Biochemist: The target is a lipid/polyisoprenoid-binding YceI-like domain-containing protein from Cytophagales: MRVLIALILVLSHLVSSEKKLIIKEKTISVSGQTSLGSFKCDYLNQGFKDTLFINSAQSREPIVFDIPVHEFGCGNFLLNKDFRKTIKADEYPHAKVRVNNLQTKGKDYTCDVLVNIVGKRLHYKALHLSNGGKQLKGEIVINFDELGLEPPKKLGGLIKVEDKLALEIKLGF

The starting design is a 79-residue minibinder: DFDVKKELRELMGDKLFRKMKKVLKEGKKGINQNYVFLYLQYQLLEENKNKHSREEMIKLAKEFIEDLTRVVEYYEAQQ

Structure prediction before any mutation:
Amino acid sequence: MRVLIALILVLSHLVSSEKKLIIKEKTISVSGQTSLGSFKCDYLNQGFKDTLFINSAQSREPIVFDIPVHEFGCGNFLLNKDFRKTIKADEYPHAKVRVNNLQTKGKDYTCDVLVNIVGKRLHYKALHLSNGGKQLKGEIVINFDELGLEPPKKLGGLIKVEDKLALEIKLGF
Amino acid sequence: DFDVKKELRELMGDKLFRKMKKVLKEGKKGINQNYVFLYLQYQLLEENKNKHSREEMIKLAKEFIEDLTRVVEYYEAQQ
Repeated sequence: MRVLIALILVLSHLVSSEKKLIIKEKTISVSGQTSLGSFKCDYLNQGFKDTLFINSAQSREPIVFDIPVHEFGCGNFLLNKDFRKTIKADEYPHAKVRVNNLQTKGKDYTCDVLVNIVGKRLHYKALHLSNGGKQLKGEIVINFDELGLEPPKKLGGLIKVEDKLALEIKLGF
Repeated sequence: DFDVKKELRELMGDKLFRKMKKVLKEGKKGINQNYVFLYLQYQLLEENKNKHSREEMIKLAKEFIEDLTRVVEYYEAQQ
């Protein structure tokens, strides 16, 4: 009796563990605040499909965003140049974001995220991903000091930049 | 007192100064985000001109001219 029940439970688990999301669009956004207003810099990748397995019991390959930093768009070229200088794009020309371990949480999900940016490695376990029906969205708040950076000063400090950045991950499916 | 327009004209020359006047007029109207940003920077120079030494104000004016020059060159290259 117990052996048969345990076998049935194992087989049921294996059958149900193959649920997945096919990711068709990947957006990474970095945003912040200044005394003159907010800024937002985006990187969009589309046309490639990636798979995220839901509630998988086995280790799976992460979705990888390999981001040439010069391809971030901040809405105008002054912000583009300031952003690239701030994150030392010449020294660190690529950022990477790895997403895996997608787990259900009610109508939403959690995942694990590894961020490599500005020569720093930042780990986030069980990051909340809001389910918008056609996309999953998560946000990470990073202080400048975690990146080994100081907030930039412009016009001798007359334009102040807050010491926090928001990294947004959007996965369209 | 520090005269922001006079000092900017002396630092950048008449040609760029005439272009700056057009940029700031359009920035005040909200027409272009780069121009709005330059207008706001200019307003900060005017608002703070008496709170800094002449040497410090010249440094700030040069930062503004650098940004102004980049904006002007960017849009002229698109024509």

Where do they meet?

Structural biologist: Binder helices 3 and 4 lie against a helical stretch of the target bearing Phe77, Leu78 and Lys81, and against loops bearing Leu36, Asn76, Lys154, Leu155, Leu158 and Ile159. All structures and binding effects here, however plausible, are computed rather than measured.

Biochemist: What does changing binder asparagine 48 to leucine do?

Structural biologist: The modelled interface deteriorates. Asn48, on helix 3, rests against target Leu158. Leucine might seem a natural partner, but this design cannot be placed reliably on the target, so the cause is unclear. The start remains the current lead.

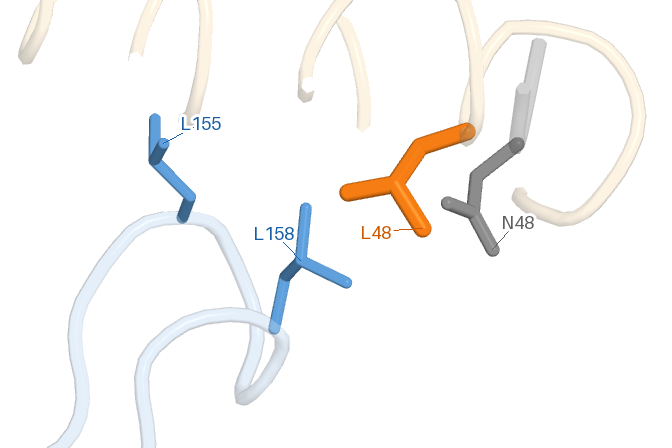
Asparagine 48 to leucine near target Leu155 and Leu158, with the old side chain gray, the new one orange and target residues blue. Each close-up shows one of several predicted models, with close polar atoms joined by dashes; only those that persist from model to model count as bonds in the text.

Biochemist: And tyrosine 74 to phenylalanine?

Structural biologist: The predicted effect is neutral, so the edit is not kept. Either ring on helix 4 meets target Phe77, suggesting that the hydroxyl contributes little.

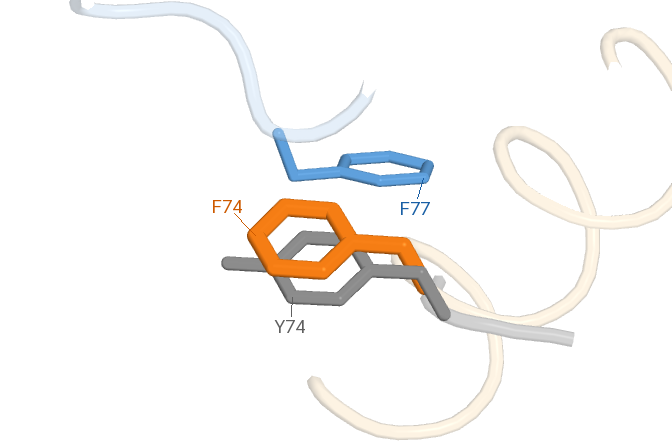
Tyrosine 74 to phenylalanine beside target Phe77.

Biochemist: What about aspartate 67 to tryptophan?

Structural biologist: It underperforms in silico and is dropped. Asp67, on helix 4, touches target Leu78 and forms a salt bridge with Lys154. Tryptophan yields no dependable bound arrangement, perhaps because its large ring does not fit there.

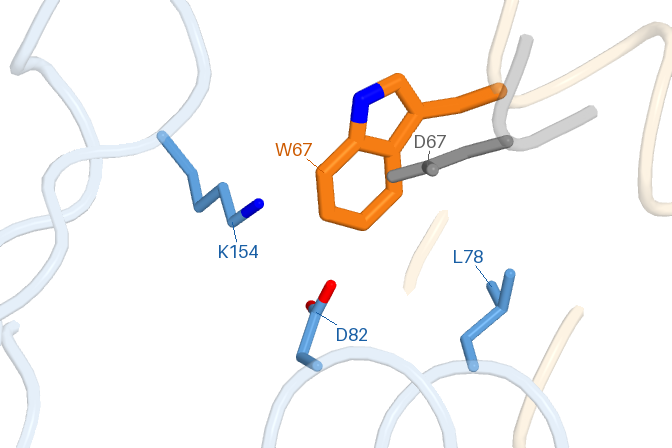
Aspartate 67 to tryptophan with target Leu78, Asp82 and Lys154.

Biochemist: How does leucine 44 to arginine fare?

Structural biologist: It is predicted to diminish binding. Leu44, on helix 3, nestles among target Leu36, Leu155, Leu158 and Ile159. With arginine the binder's placement becomes uncertain, plausibly because burying a charge in this hydrophobic cluster is costly. Leucine stays.

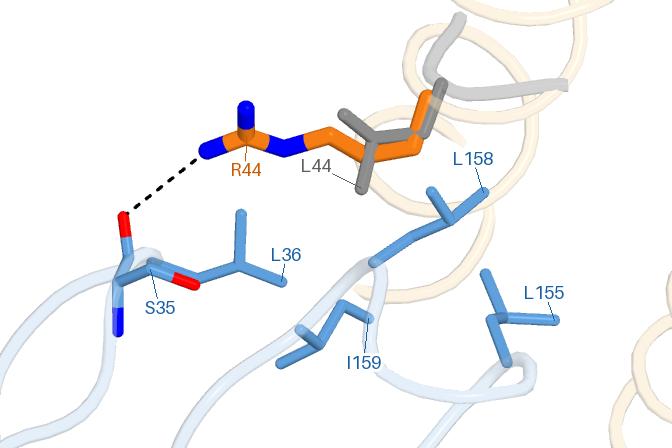
Leucine 44 to arginine among target Leu36, Leu155, Leu158 and Ile159.

Biochemist: And leucine 40 to arginine, a helical turn away?

Structural biologist: Predicted binding is about the same. Both side chains contact target Leu36, and arginine adds a hydrogen bond to its backbone without evident gain. The current lead stands.

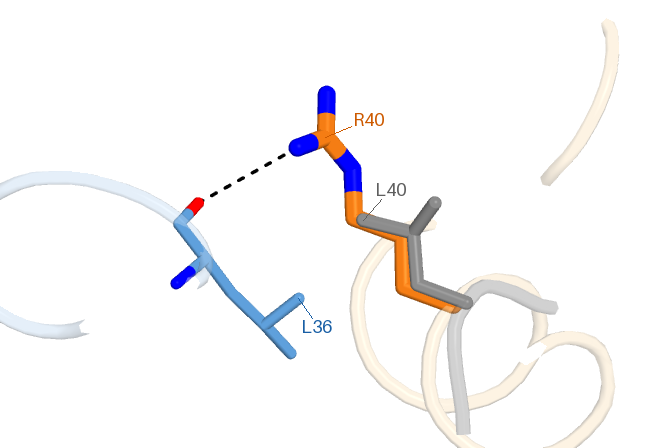
Leucine 40 to arginine beside target Leu36.

Biochemist: What comes of glutamine 41 to tyrosine?

Structural biologist: The design ties with the current lead in silico and is set aside. Gln41, on helix 3, meets target Leu155 and Ile159, while tyrosine also reaches Leu36 and Lys154. Touching more of the target does not necessarily help.

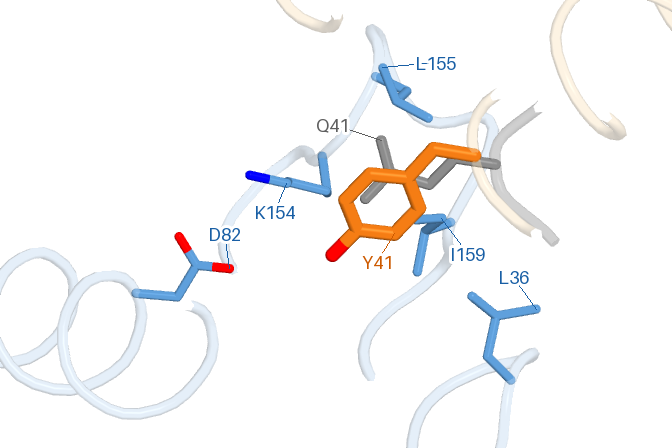
Glutamine 41 to tyrosine with target Leu36, Lys154, Leu155 and Ile159.

Biochemist: What about leucine 40 to glutamine?

Structural biologist: The modelled interface improves, making this the current lead. Glutamine lies against target Leu36 as leucine does, so the contacts do not explain the gain. Nor does polarity alone, since arginine makes no difference.

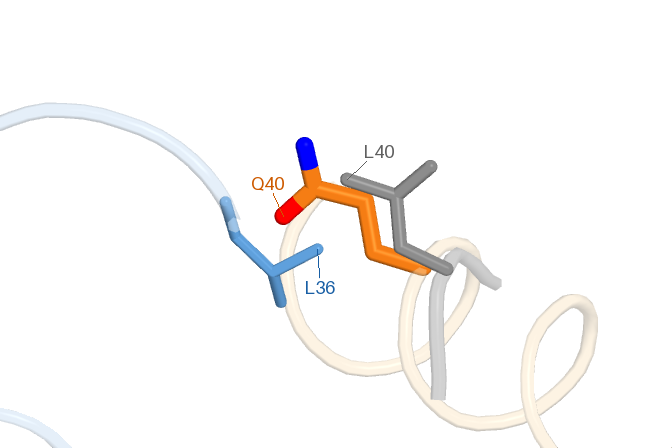
Leucine 40 to glutamine beside target Leu36.

Biochemist: With Gln40 in place, what does asparagine 34 to aspartate do?

Structural biologist: It is predicted to boost binding greatly and is carried forward. In the Gln40 design, Asn34 on helix 3 touches target Asn76 and hydrogen-bonds to the backbone of Phe77 and Leu78. Aspartate keeps these interactions and also fits closely against Phe77 and Leu78. Those residues begin a target helix, where free backbone NH groups and a partial positive charge probably favor a carboxylate.

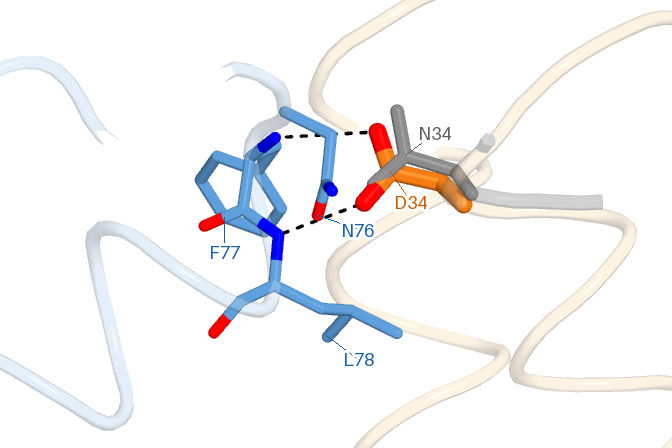
Asparagine 34 to aspartate with target Asn76, Phe77 and Leu78.

Biochemist: And aspartate 34 to isoleucine?

Structural biologist: The predicted effect is strongly negative. Isoleucine retains only the contact with target Asn76, and its side chain cannot hydrogen-bond, a likely reason for the drop. Elsewhere, binder Gln33 loses target Asn76, binder Leu38 loses target Leu78, and binder Arg70 nears the like charge of target Lys81. Aspartate stays.

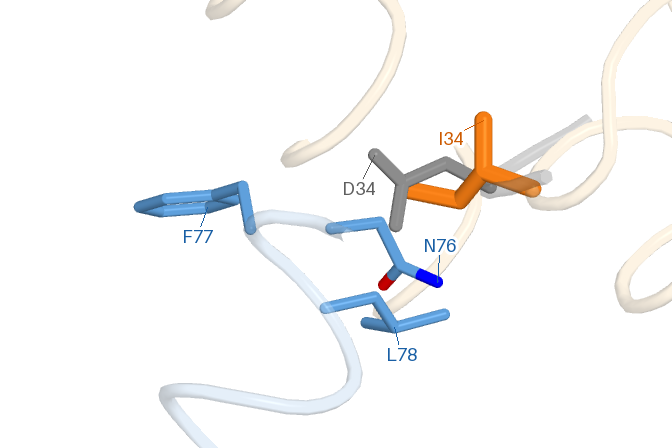
Aspartate 34 to isoleucine with target Asn76, Phe77 and Leu78.

Biochemist: What about aspartate 34 to glutamine?

Structural biologist: The modelled interface deteriorates sharply, so the current lead holds. Glutamine preserves the backbone hydrogen bonds but no longer sits snugly against target Leu78. Binder Gln33 again loses target Asn76, while binder Arg70 leaves target Phe77 and nears the charge of Lys81. Since asparagine and glutamine both make those bonds, aspartate's advantage seems to lie in its charge and short reach.

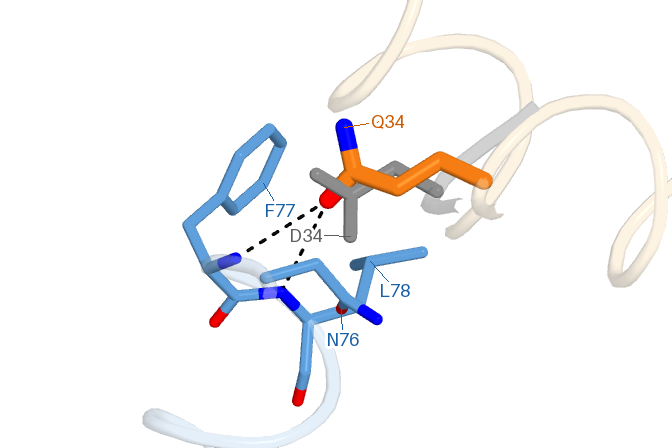
Aspartate 34 to glutamine with target Asn76, Phe77 and Leu78.

Biochemist: How does valine 71 to tryptophan do?

Structural biologist: It underperforms in silico and is discarded. Val71, on helix 4, contacts target Leu78. Tryptophan reaches Phe77 as well, but binder Arg70 loses its own contact with that ring, so the added bulk may disturb neighboring packing.

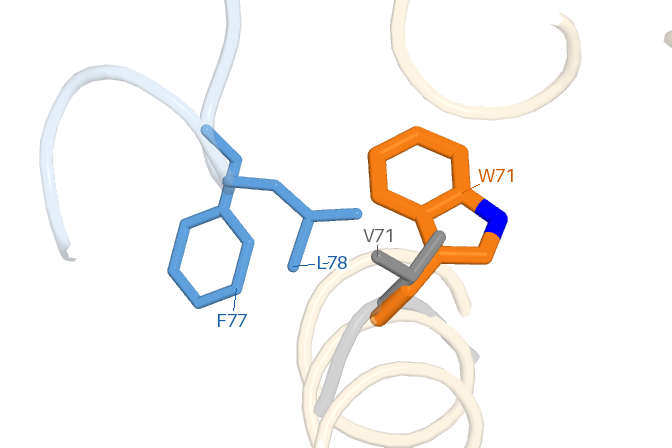
Valine 71 to tryptophan beside target Phe77 and Leu78.

Biochemist: And phenylalanine 37 to methionine?

Structural biologist: The predicted effect is positive, and Met37 joins Asp34 and Gln40 in the current lead. Phe37, on helix 3, touches target Leu36, Leu78, Lys154 and Ile159, whereas methionine settles against Leu78 and Leu79. A flexible hydrophobic chain may fit these leucines better than a rigid ring.

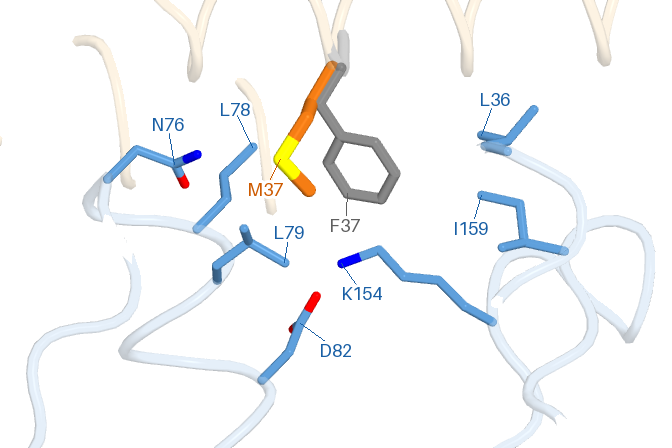
Phenylalanine 37 to methionine among target Leu36, Leu78, Leu79, Lys154 and Ile159.

Biochemist: What does tyrosine 74 to phenylalanine do in this background?

Structural biologist: Predicted binding again holds steady. Both rings lean on target Phe77, so the hydroxyl still looks dispensable. Tyr74 remains.

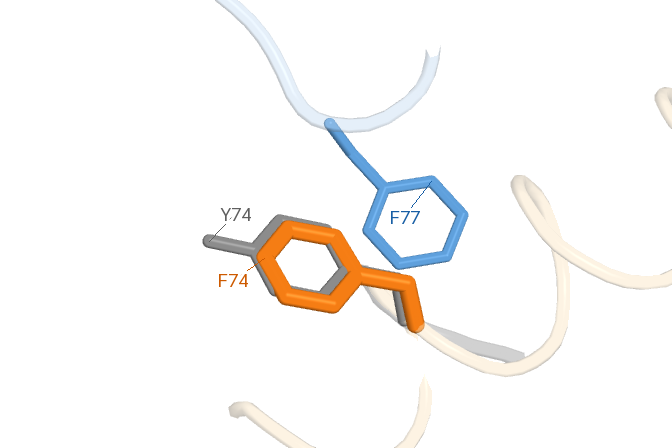
Tyrosine 74 to phenylalanine next to target Phe77.

Biochemist: And glutamine 33 to asparagine?

Structural biologist: The modelled interface is no better or worse. The shorter amide on helix 3 still reaches target Asn76, so either length appears adequate. The current lead keeps Gln33.

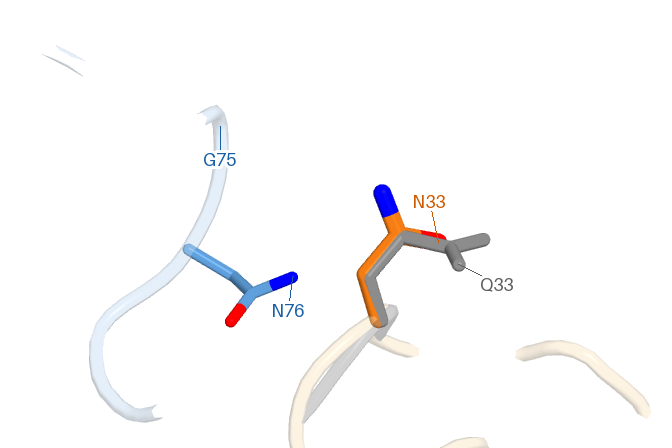
Glutamine 33 to asparagine near target Gly75 and Asn76.

Biochemist: What happens with methionine 37 to arginine?

Structural biologist: The edit is predicted to diminish binding and is not retained. Arginine keeps target Leu78 but loses Leu79, and its charge probably suits this greasy patch poorly. Added contacts from binder Asp34 to target Leu78 and from binder Gln41 to target Ile159 do not compensate.

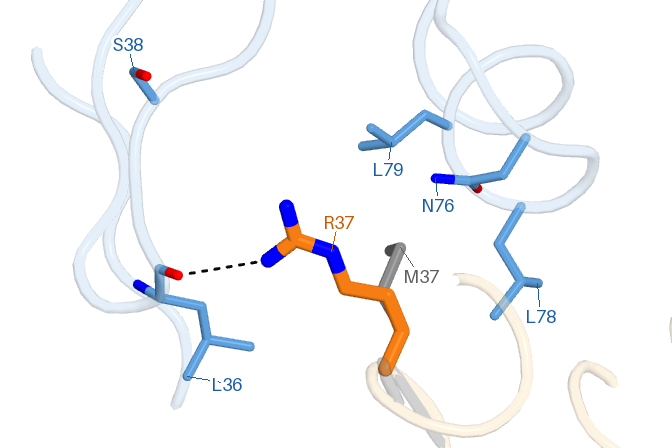
Methionine 37 to arginine with target Leu36, Asn76, Leu78 and Leu79.

Biochemist: What about aspartate 67 to valine?

Structural biologist: The predicted effect is neutral, so Asp67 stays. In the current lead it forms salt bridges with target Lys81 and Lys154 but lies near the negative Asp82. Valine keeps the Leu78 contact while shedding both attraction and repulsion, which may cancel. Meanwhile, binder Asp34 gains contact with target Leu78 as binder Leu38 loses it, and binder Gln41 reaches target Ile159. Tolerance of valine suggests that tryptophan's problem here is size.

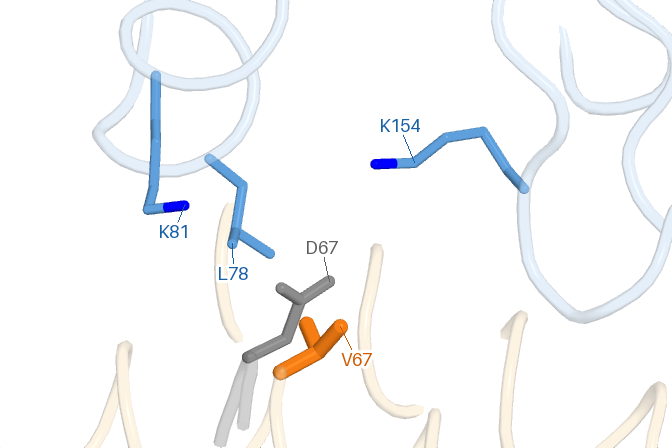
Aspartate 67 to valine with target Leu78, Lys81 and Lys154.

Biochemist: And leucine 38 to histidine?

Structural biologist: This design underperforms the current lead in silico. Leu38, on helix 3, rests on target Leu78, while histidine finds no lasting partner on the target. Binder Val71 also loses target Phe77, although binder Asp34 gains packing against target Leu78. Poorer hydrophobic coverage of the target helix is the likely cost, and leucine stays.

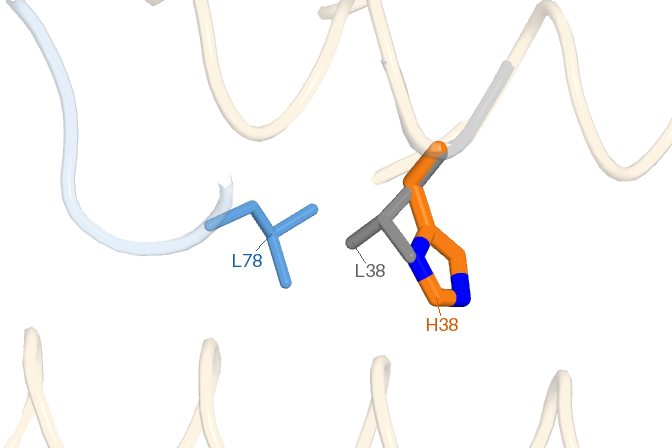
Leucine 38 to histidine beside target Leu78.

Biochemist: Which design is best overall?

Structural biologist: The one combining leucine 40 to glutamine, asparagine 34 to aspartate and phenylalanine 37 to methionine. It far outperforms the start in silico, and its interface is confidently modelled. Its sequence is: DFDVKKELRELMGDKLFRKMKKVLKEGKKGINQDYVMLYQQYQLLEENKNKHSREEMIKLAKEFIEDLTRVVEYYEAQQ

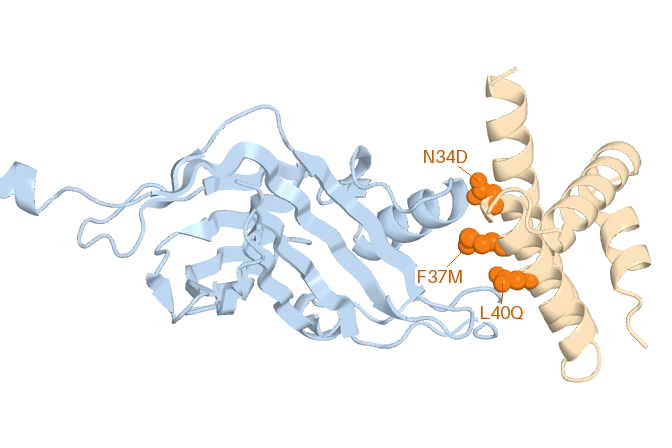
The final complex, with the target pale blue, the binder pale orange and side chains that differ from the start as orange spheres.

Biochemist: So what does this target want from a binder?

Structural biologist: Above all, the predictions favor a short, negatively charged hydrogen-bond acceptor at binder position 34, facing the backbone of target Phe77 and Leu78. Around that target helix they favor hydrophobic side chains: flexible methionine at 37, leucine at 38 and compact valine at 71, with either tyrosine or phenylalanine at 74. Toward the target's loops, they favor leucine at 44 in the hydrophobic cluster, flanked by the neutral amides Gln40 and Asn48.

Binder positions 33, 41 and 67 allow some variation. The predictions argue against neutral replacements for Asp34, arginine at 37 or 44, histidine at 38, leucine at 48, and bulky tryptophan at 67 or 71.